The site on the divalent-cation tolerance protein CutA posed a mixed chemical problem: many acidic side chains, interspersed with basic ones, beside a few exposed aromatic rings. A nanobody had to cover this surface while finding partners for the polar groups it shielded from water.

Target sequence: MSDSNHDFCVVLTTTNDDENKHAIIKALLSKQLAACIQEIPMTSHYVWQEEVCHDSETLLVIKSKKSLYTLVEESIRELHNYEVPQIVQLDIAAGFQPYLSWIAANTLETQKH

Starting nanobody: QVQLVESGGGLVQAGGSLRLSCTASGRTSDISKMAWFRQAPGKEREFLATVRLSDGRTYYMDSVKGRFTISRDKGKNTVYLQMDSLKPEDTAVYYCTAVLKERRSTWYWGQGTQVTVSS

Backbone model:
Amino acid sequence: MSDSNHDFCVVLTTTNDDENKHAIIKALLSKQLAACIQEIPMTSHYVWQEEVCHDSETLLVIKSKKSLYTLVEESIRELHNYEVPQIVQLDIAAGFQPYLSWIAANTLETQKH
Amino acid sequence: QVQLVESGGGLVQAGGSLRLSCTASGRTSDISKMAWFRQAPGKEREFLATVRLSDGRTYYMDSVKGRFTISRDKGKNTVYLQMDSLKPEDTAVYYCTAVLKERRSTWYWGQGTQVTVSS
Repeated sequence: MSDSNHDFCVVLTTTNDDENKHAIIKALLSKQLAACIQEIPMTSHYVWQEEVCHDSETLLVIKSKKSLYTLVEESIRELHNYEVPQIVQLDIAAGFQPYLSWIAANTLETQKH
Repeated sequence: QVQLVESGGGLVQAGGSLRLSCTASGRTSDISKMAWFRQAPGKEREFLATVRLSDGRTYYMDSVKGRFTISRDKGKNTVYLQMDSLKPEDTAVYYCTAVLKERRSTWYWGQGTQVTVSS
């Protein structure tokens, strides 16, 4: 059984490259660093070199545990096609307990290696 | 802006070894990472391994770790894929790829080199 609701997180990252997206998804799921990954097409707006830019990207919504965040970040960073990718953790403050238990059951039990 | 040329592909017996090379030209000083993908007939492209050129840090997919080794030479313009204990399932077109030190780079792709592993 999971200890508490705040043991769980969502990790967000974005990429503009389908092959990179698939590599990240496959790596995280095969290593049991994530239980589920949702992908959402999106447009990002940002300032770069003093110009407003926009790009089509895919947002990955990665369901995992806070104890695994460092490993999730490392895997994304090593695979990512951007120099400085968005990789952020959002705590799950509350959730449907059977769903949270499912995340725990489908991810590594230990903190880090 | 970056051109990638693979070499070293060919026919090899199961259990054998093969070393692929990839040489980059063009904006080579801007390359951040180089990687290998492959595509077997009728399958999606598969990421295999990557190396970060700034520090040589490597990352491998589980499907190839322990059998394949990515490495680079001095100057960081050439990467290799050493493939050991080859199986017929490794038959594919192997692609070299690179990303640049840009905020929103995408993968640049070589033309690919065929590797055929016979039983």

All structures and outcomes here were computed, and none rests on a binding measurement. Numbering is sequential along each chain, not an antibody scheme. Every mutation was in the binder and was made on the baseline, meaning the best design so far.

## Mutant 1: R104K

In CDR3, R104 formed salt bridges with target D55 and E57, lay against Y46 and Y82, and made a backbone hydrogen bond to N16. Under R104K, the predicted interaction with the target was essentially unaffected, and the baseline stayed.

Lysine kept the salt bridges and aromatic contacts. The N16 bond disappeared, while binder Y60 gained a backbone hydrogen bond to target K31. Either long, positive side chain apparently suited this spot.

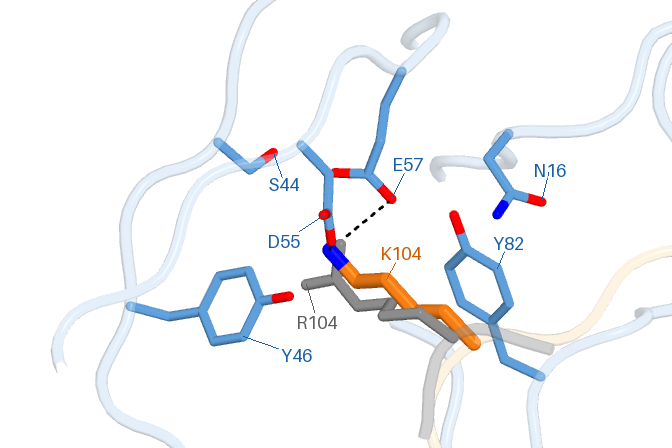
R104K near target N16, Y46, D55, E57 and Y82, with the old side chain gray, the new one orange and target residues blue. The close-ups each come from a single predicted structure, whose polar contacts are dashed; the text follows the consensus of the predictions, so the two can differ.

## Mutant 2: K33Q, D55I, R103F

K33 in CDR1 hydrogen-bonded to the backbone of target R77, E78 and H80. The binder's D55, in CDR2, had no stable contact, and R103 in CDR3 rested on target W48. Predicted affinity declined sharply from the baseline.

No reliable binding pose emerged. Lysine's ammonium group suits the backbone carbonyls at a helix end, so losing K33 was a plausible cause, though the three changes could not be separated.

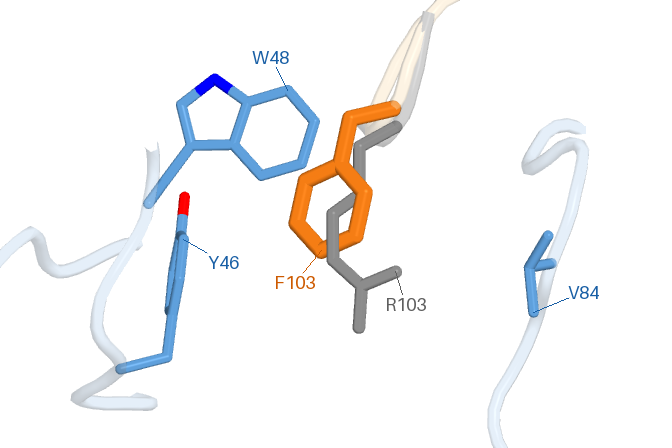
R103F beside target Y46, W48 and V84.

## Mutant 3: R103F, R104K, W107R

In CDR3, R103 touched target W48 and R104 paired with target D55 and E57. W107 lay against N20 and made a backbone hydrogen bond to D17. This mutant was expected to surpass the baseline in binding, and replaced it with all three mutations.

F103 reached both Y46 and W48, K104 kept the salt bridges, and R107 traded the tryptophan's contacts for a hydrogen bond to N81. Binder S105 lost its bond to N81, and Y60 gained one to target K31. Since R104K alone had been neutral, the benefit probably involved the other two mutations, individually or in combination.

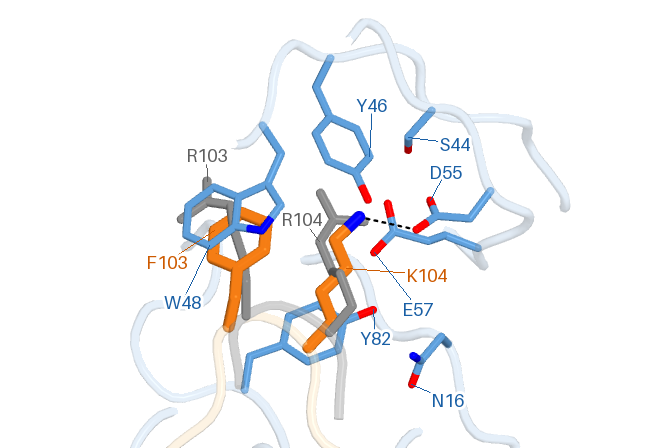
R104K and R103F among target Y46, W48, D55, E57 and Y82.

## Mutant 4: V99N, S105G

V99 in CDR3 sat against target N81, while S105 only grazed N16, N81 and Y82. Grafting these mutations onto the baseline greatly loosened its predicted grip, so they were dropped.

N99 still touched N81, and G105 made a backbone hydrogen bond to it. R107 swapped its N81 bond for a salt bridge with target D17, while binder R45 and Y60 lost their links to target E19 and K31. A more flexible, more polar loop may have shifted the fit.

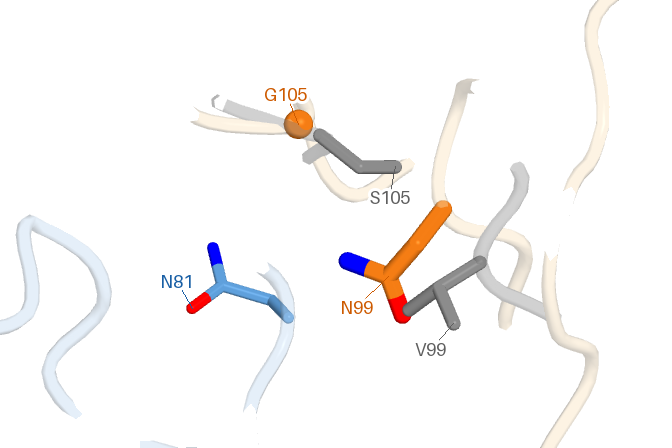
S105G and V99N around target N81.

## Mutant 5: F103K, R107G

F103 covered target Y46 and W48, and R107 hydrogen-bonded to N81. With both replaced, predicted affinity fell steeply, and the baseline was retained.

The complex could not be modelled with confidence. Putting a charge in place of the ring, removing the arginine side chain or loosening CDR3 with glycine could each have contributed.

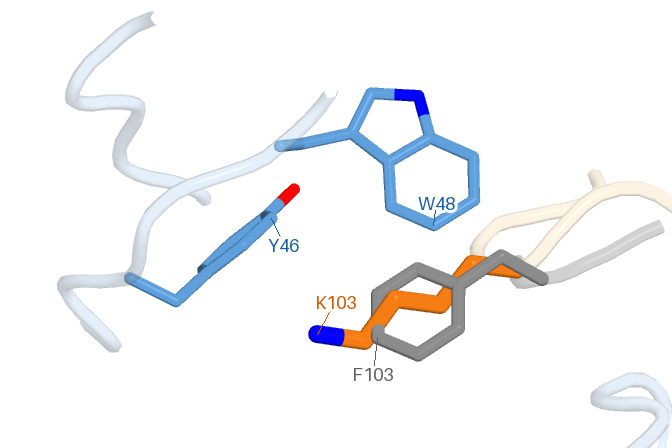
F103K next to target Y46 and W48.

## Mutant 6: K33N, R107L

K33 bound the backbone of target R77, E78 and H80 and also leaned on E78, while R107 bonded to N81. The predicted outcome was a large loss of binding, and neither mutation was kept.

No dependable pose was found. Asparagine is shorter than lysine and neutral, and leucine's side chain cannot hydrogen-bond, so two polar anchors may have gone together.

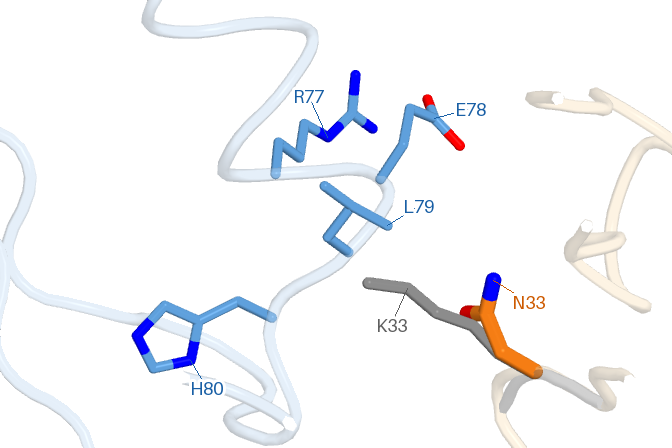
K33N by target R77, E78, L79 and H80, with the mutant laid onto the earlier design's pose.

## Mutant 7: F103L

F103 lay across target Y46 and W48. Under F103L, the modelled interaction was about as favourable as before, and phenylalanine stayed.

Leucine touched only W48. Neither an aromatic ring at this position nor its contact with Y46 therefore seemed essential.

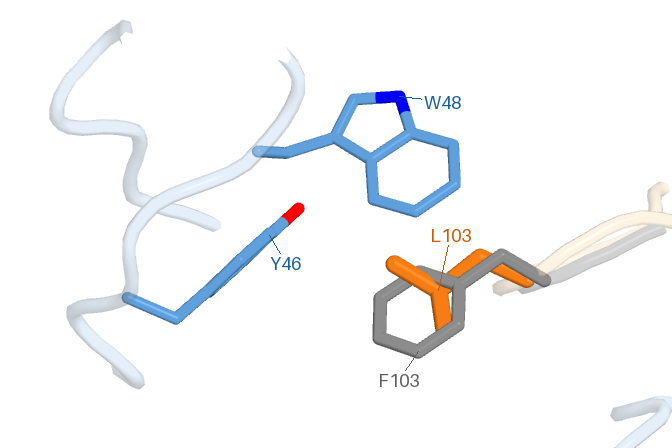
F103L beside target Y46 and W48.

## Mutant 8: D30S, K33I, K101A

D30 in CDR1 had no lasting contact, K33 held the backbone of target R77, E78 and H80, and K101 in CDR3 brushed E83. Predicted affinity dropped far below the baseline, which stood.

The mutant had no credible pose. Isoleucine cannot donate side-chain hydrogen bonds, and with the other two residues so peripheral, suspicion fell mainly on K33I.

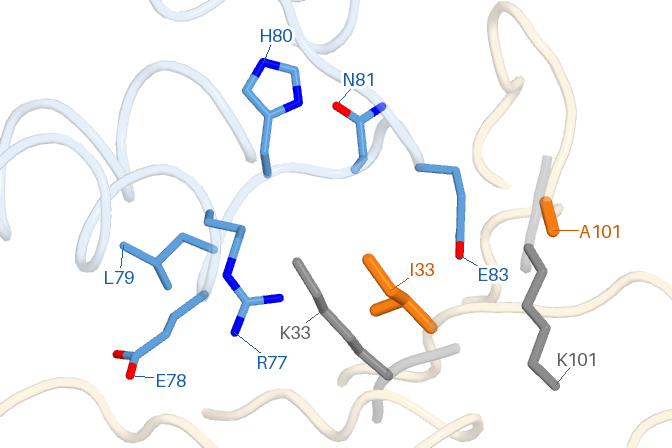
K33I and K101A along target R77, E78, H80, N81 and E83.

## Mutant 9: D55L, R57K

In CDR2, the binder's D55 made no steady contact. R57 lay against target E78 and formed a salt bridge with it, but was also near the like charge of R77. The mutant was expected to bind better than the baseline, and both mutations were carried forward.

K57 paired with both E74 and E78, though still near R77, while L55 made no stable contact. Binder R52 settled against E78, R107 bonded to the backbone of target L79, and R45 lost its salt bridge to target E19. Lysine may have fitted the acidic pair better, or removing the aspartate may have eased repulsion.

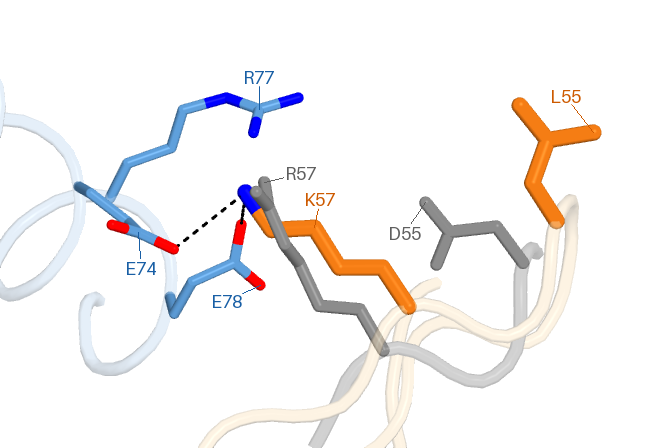
R57K and D55L near target E74, R77 and E78.

## Mutant 10: Y59N

Y59 in CDR2 nestled among target K31, S75, E78 and L79 and hydrogen-bonded to S75. Placing Y59N on the baseline severely weakened its predicted hold, so tyrosine stayed.

Asparagine offered only a hydrogen bond to K31. Binder T50 and R52 lost their packing on E78, and Y60 its bond to K31, although F37 gained contact with target E19. The large ring probably filled the space between two target helices and steadied its neighbours.

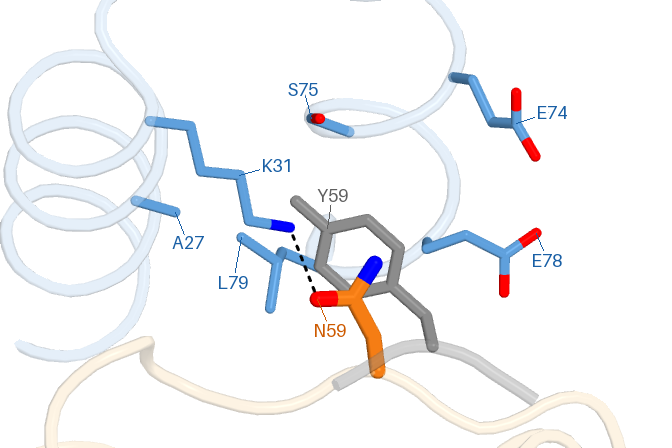
Y59N amid target K31, S75, E78 and L79.

## Mutant 11: E102F

E102 in CDR3 shared a backbone-to-backbone hydrogen bond with target E83. With E102F introduced, predicted affinity fell, and the mutation was discarded.

The backbone bond survived, but the ring found no new partner. Binder S105 took over from R107 in bonding to N81, and T50 left target E78. These small shifts did not clearly explain the decline.

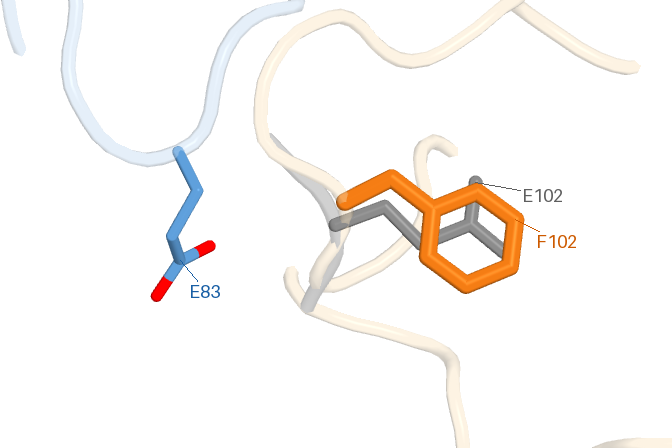
E102F next to target E83.

## Mutant 12: S32I

S32 in CDR1 hydrogen-bonded to target E83. The computed outcome of S32I was a major loss of binding, leaving the baseline in place.

Isoleucine merely pressed against E83, and binder E102 lost its backbone bond to that residue. A branched hydrocarbon likely deprived the carboxylate of a donor and crowded the nearby loop.

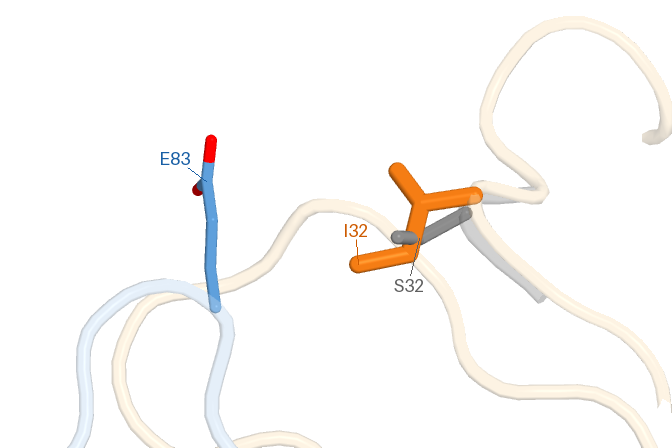
S32I against target E83.

## Mutant 13: K57S, F103P, K104R

K57 paired with target E74 and E78. F103 covered Y46 and W48 and had a backbone bond with E83, and K104 paired with target D55 and E57. Under these mutations, the predicted interaction was strongly disfavoured, and none was kept.

S57 had no stable contact, P103 touched only W48, and R104 lost the E57 salt bridge. Arginine at 104 had earlier matched lysine, so likelier causes were the missing charge at 57 or proline, which constrains the loop and lacks a backbone NH.

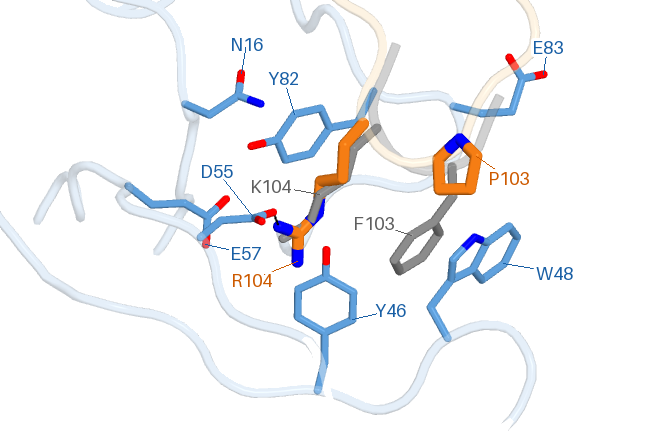
K104R and F103P near target Y46, W48, D55, E57, Y82 and E83.

## Mutant 14: G56D

G56 in CDR2 had no steady contact with the target. Predicted affinity improved over the baseline, and G56D was adopted.

Aspartate made no stable contact either, but neighbouring K57 now lay against target E74 and no longer sat close to R77. The effect was probably indirect, through the loop's shape or local charge.

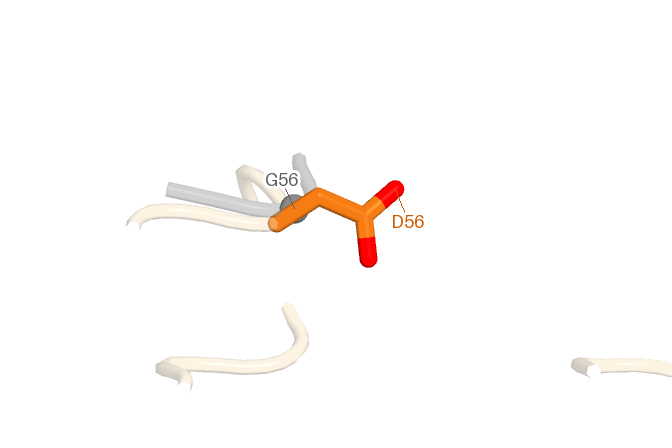
G56D, with no target residue close enough to be drawn.

## Mutant 15: T50E, K57I, L100I

In CDR2, T50 touched target E78, and K57 lay on E74 and E78 with a salt bridge to E74. L100 in CDR3 skimmed N81 and E83. The mutant was expected to fall far short of the baseline in binding, and was set aside.

No trustworthy pose resulted. Adding an acid beside E78 while removing a positive charge plausibly made this patch repulsive, though no mutation was tested alone.

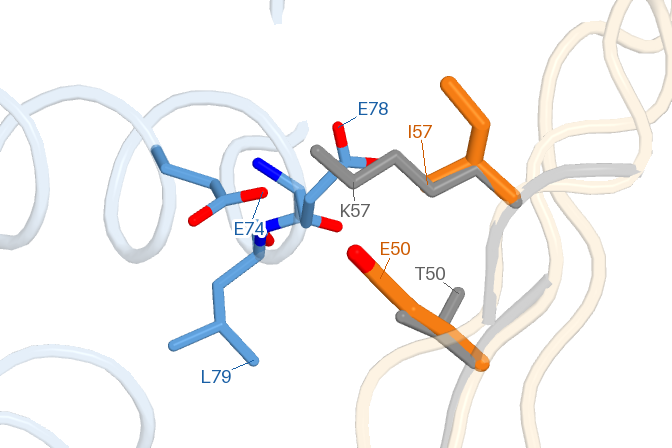
K57I and T50E near target E74, E78 and L79, with the mutant laid onto the earlier design's pose.

## Mutant 16: K33F

K33 hydrogen-bonded to the backbone of target R77 and H80 and rested on E78. Grafting K33F onto the baseline drastically loosened its predicted grip, and lysine stayed.

The pose again became uncertain, this time from a single change. Together with the glutamine, asparagine and isoleucine mutants, this suggested a need for a long, charged hydrogen-bond donor.

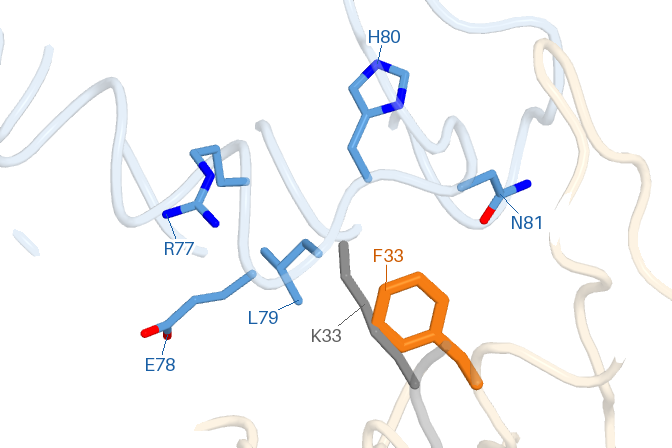
K33F beside target R77, E78, H80 and N81.

## The best design and what the target favoured

Mutant 14 was the best overall, carrying D55L, G56D, R57K, R103F, R104K and W107R. It was predicted to bind far better than the starting nanobody, with a confidently modelled interface.

Final sequence: QVQLVESGGGLVQAGGSLRLSCTASGRTSDISKMAWFRQAPGKEREFLATVRLSLDKTYYMDSVKGRFTISRDKGKNTVYLQMDSLKPEDTAVYYCTAVLKEFKSTRYWGQGTQVTVSS

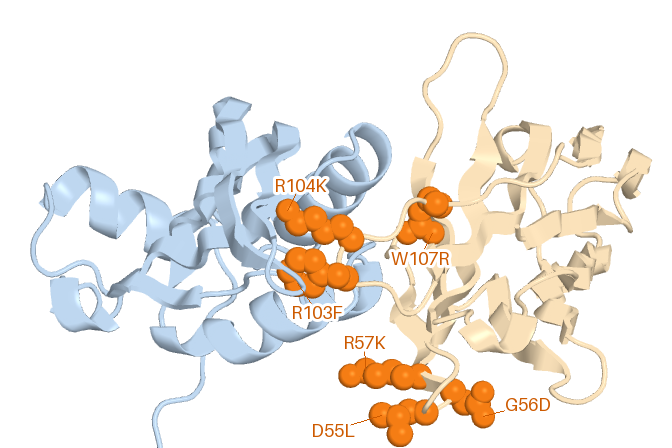
The final complex, with the target pale blue, the binder pale orange and side chains that differ from the start as orange spheres.

The predictions favoured three binder residues most clearly: lysine at 33 for the backbone around target R77 and H80, a small hydrogen-bond donor at 32 for target E83, and tyrosine at 59 between target K31, S75, E78 and L79.

They also favoured positive side chains facing the acidic pairs, with lysine at 57 for target E74 and E78, and lysine or arginine at 104 for target D55 and E57. Phenylalanine or leucine at 103 suited target W48. Arginine at 107, bonded to target N81, and aspartate at 56, acting indirectly, completed the preferred loops. Framework residues also contributed contacts, including M61 on target K26 and A27 and D62 paired with target K31, but were never varied.

The changes to avoid were replacing K33, putting hydrophobic bulk at 32 or 102, and shrinking Y59. Removing the charge at 57, adding an acid at 50, and placing glycine or proline at the CDR3 positions tried also looked risky, although that evidence came only from combined mutations.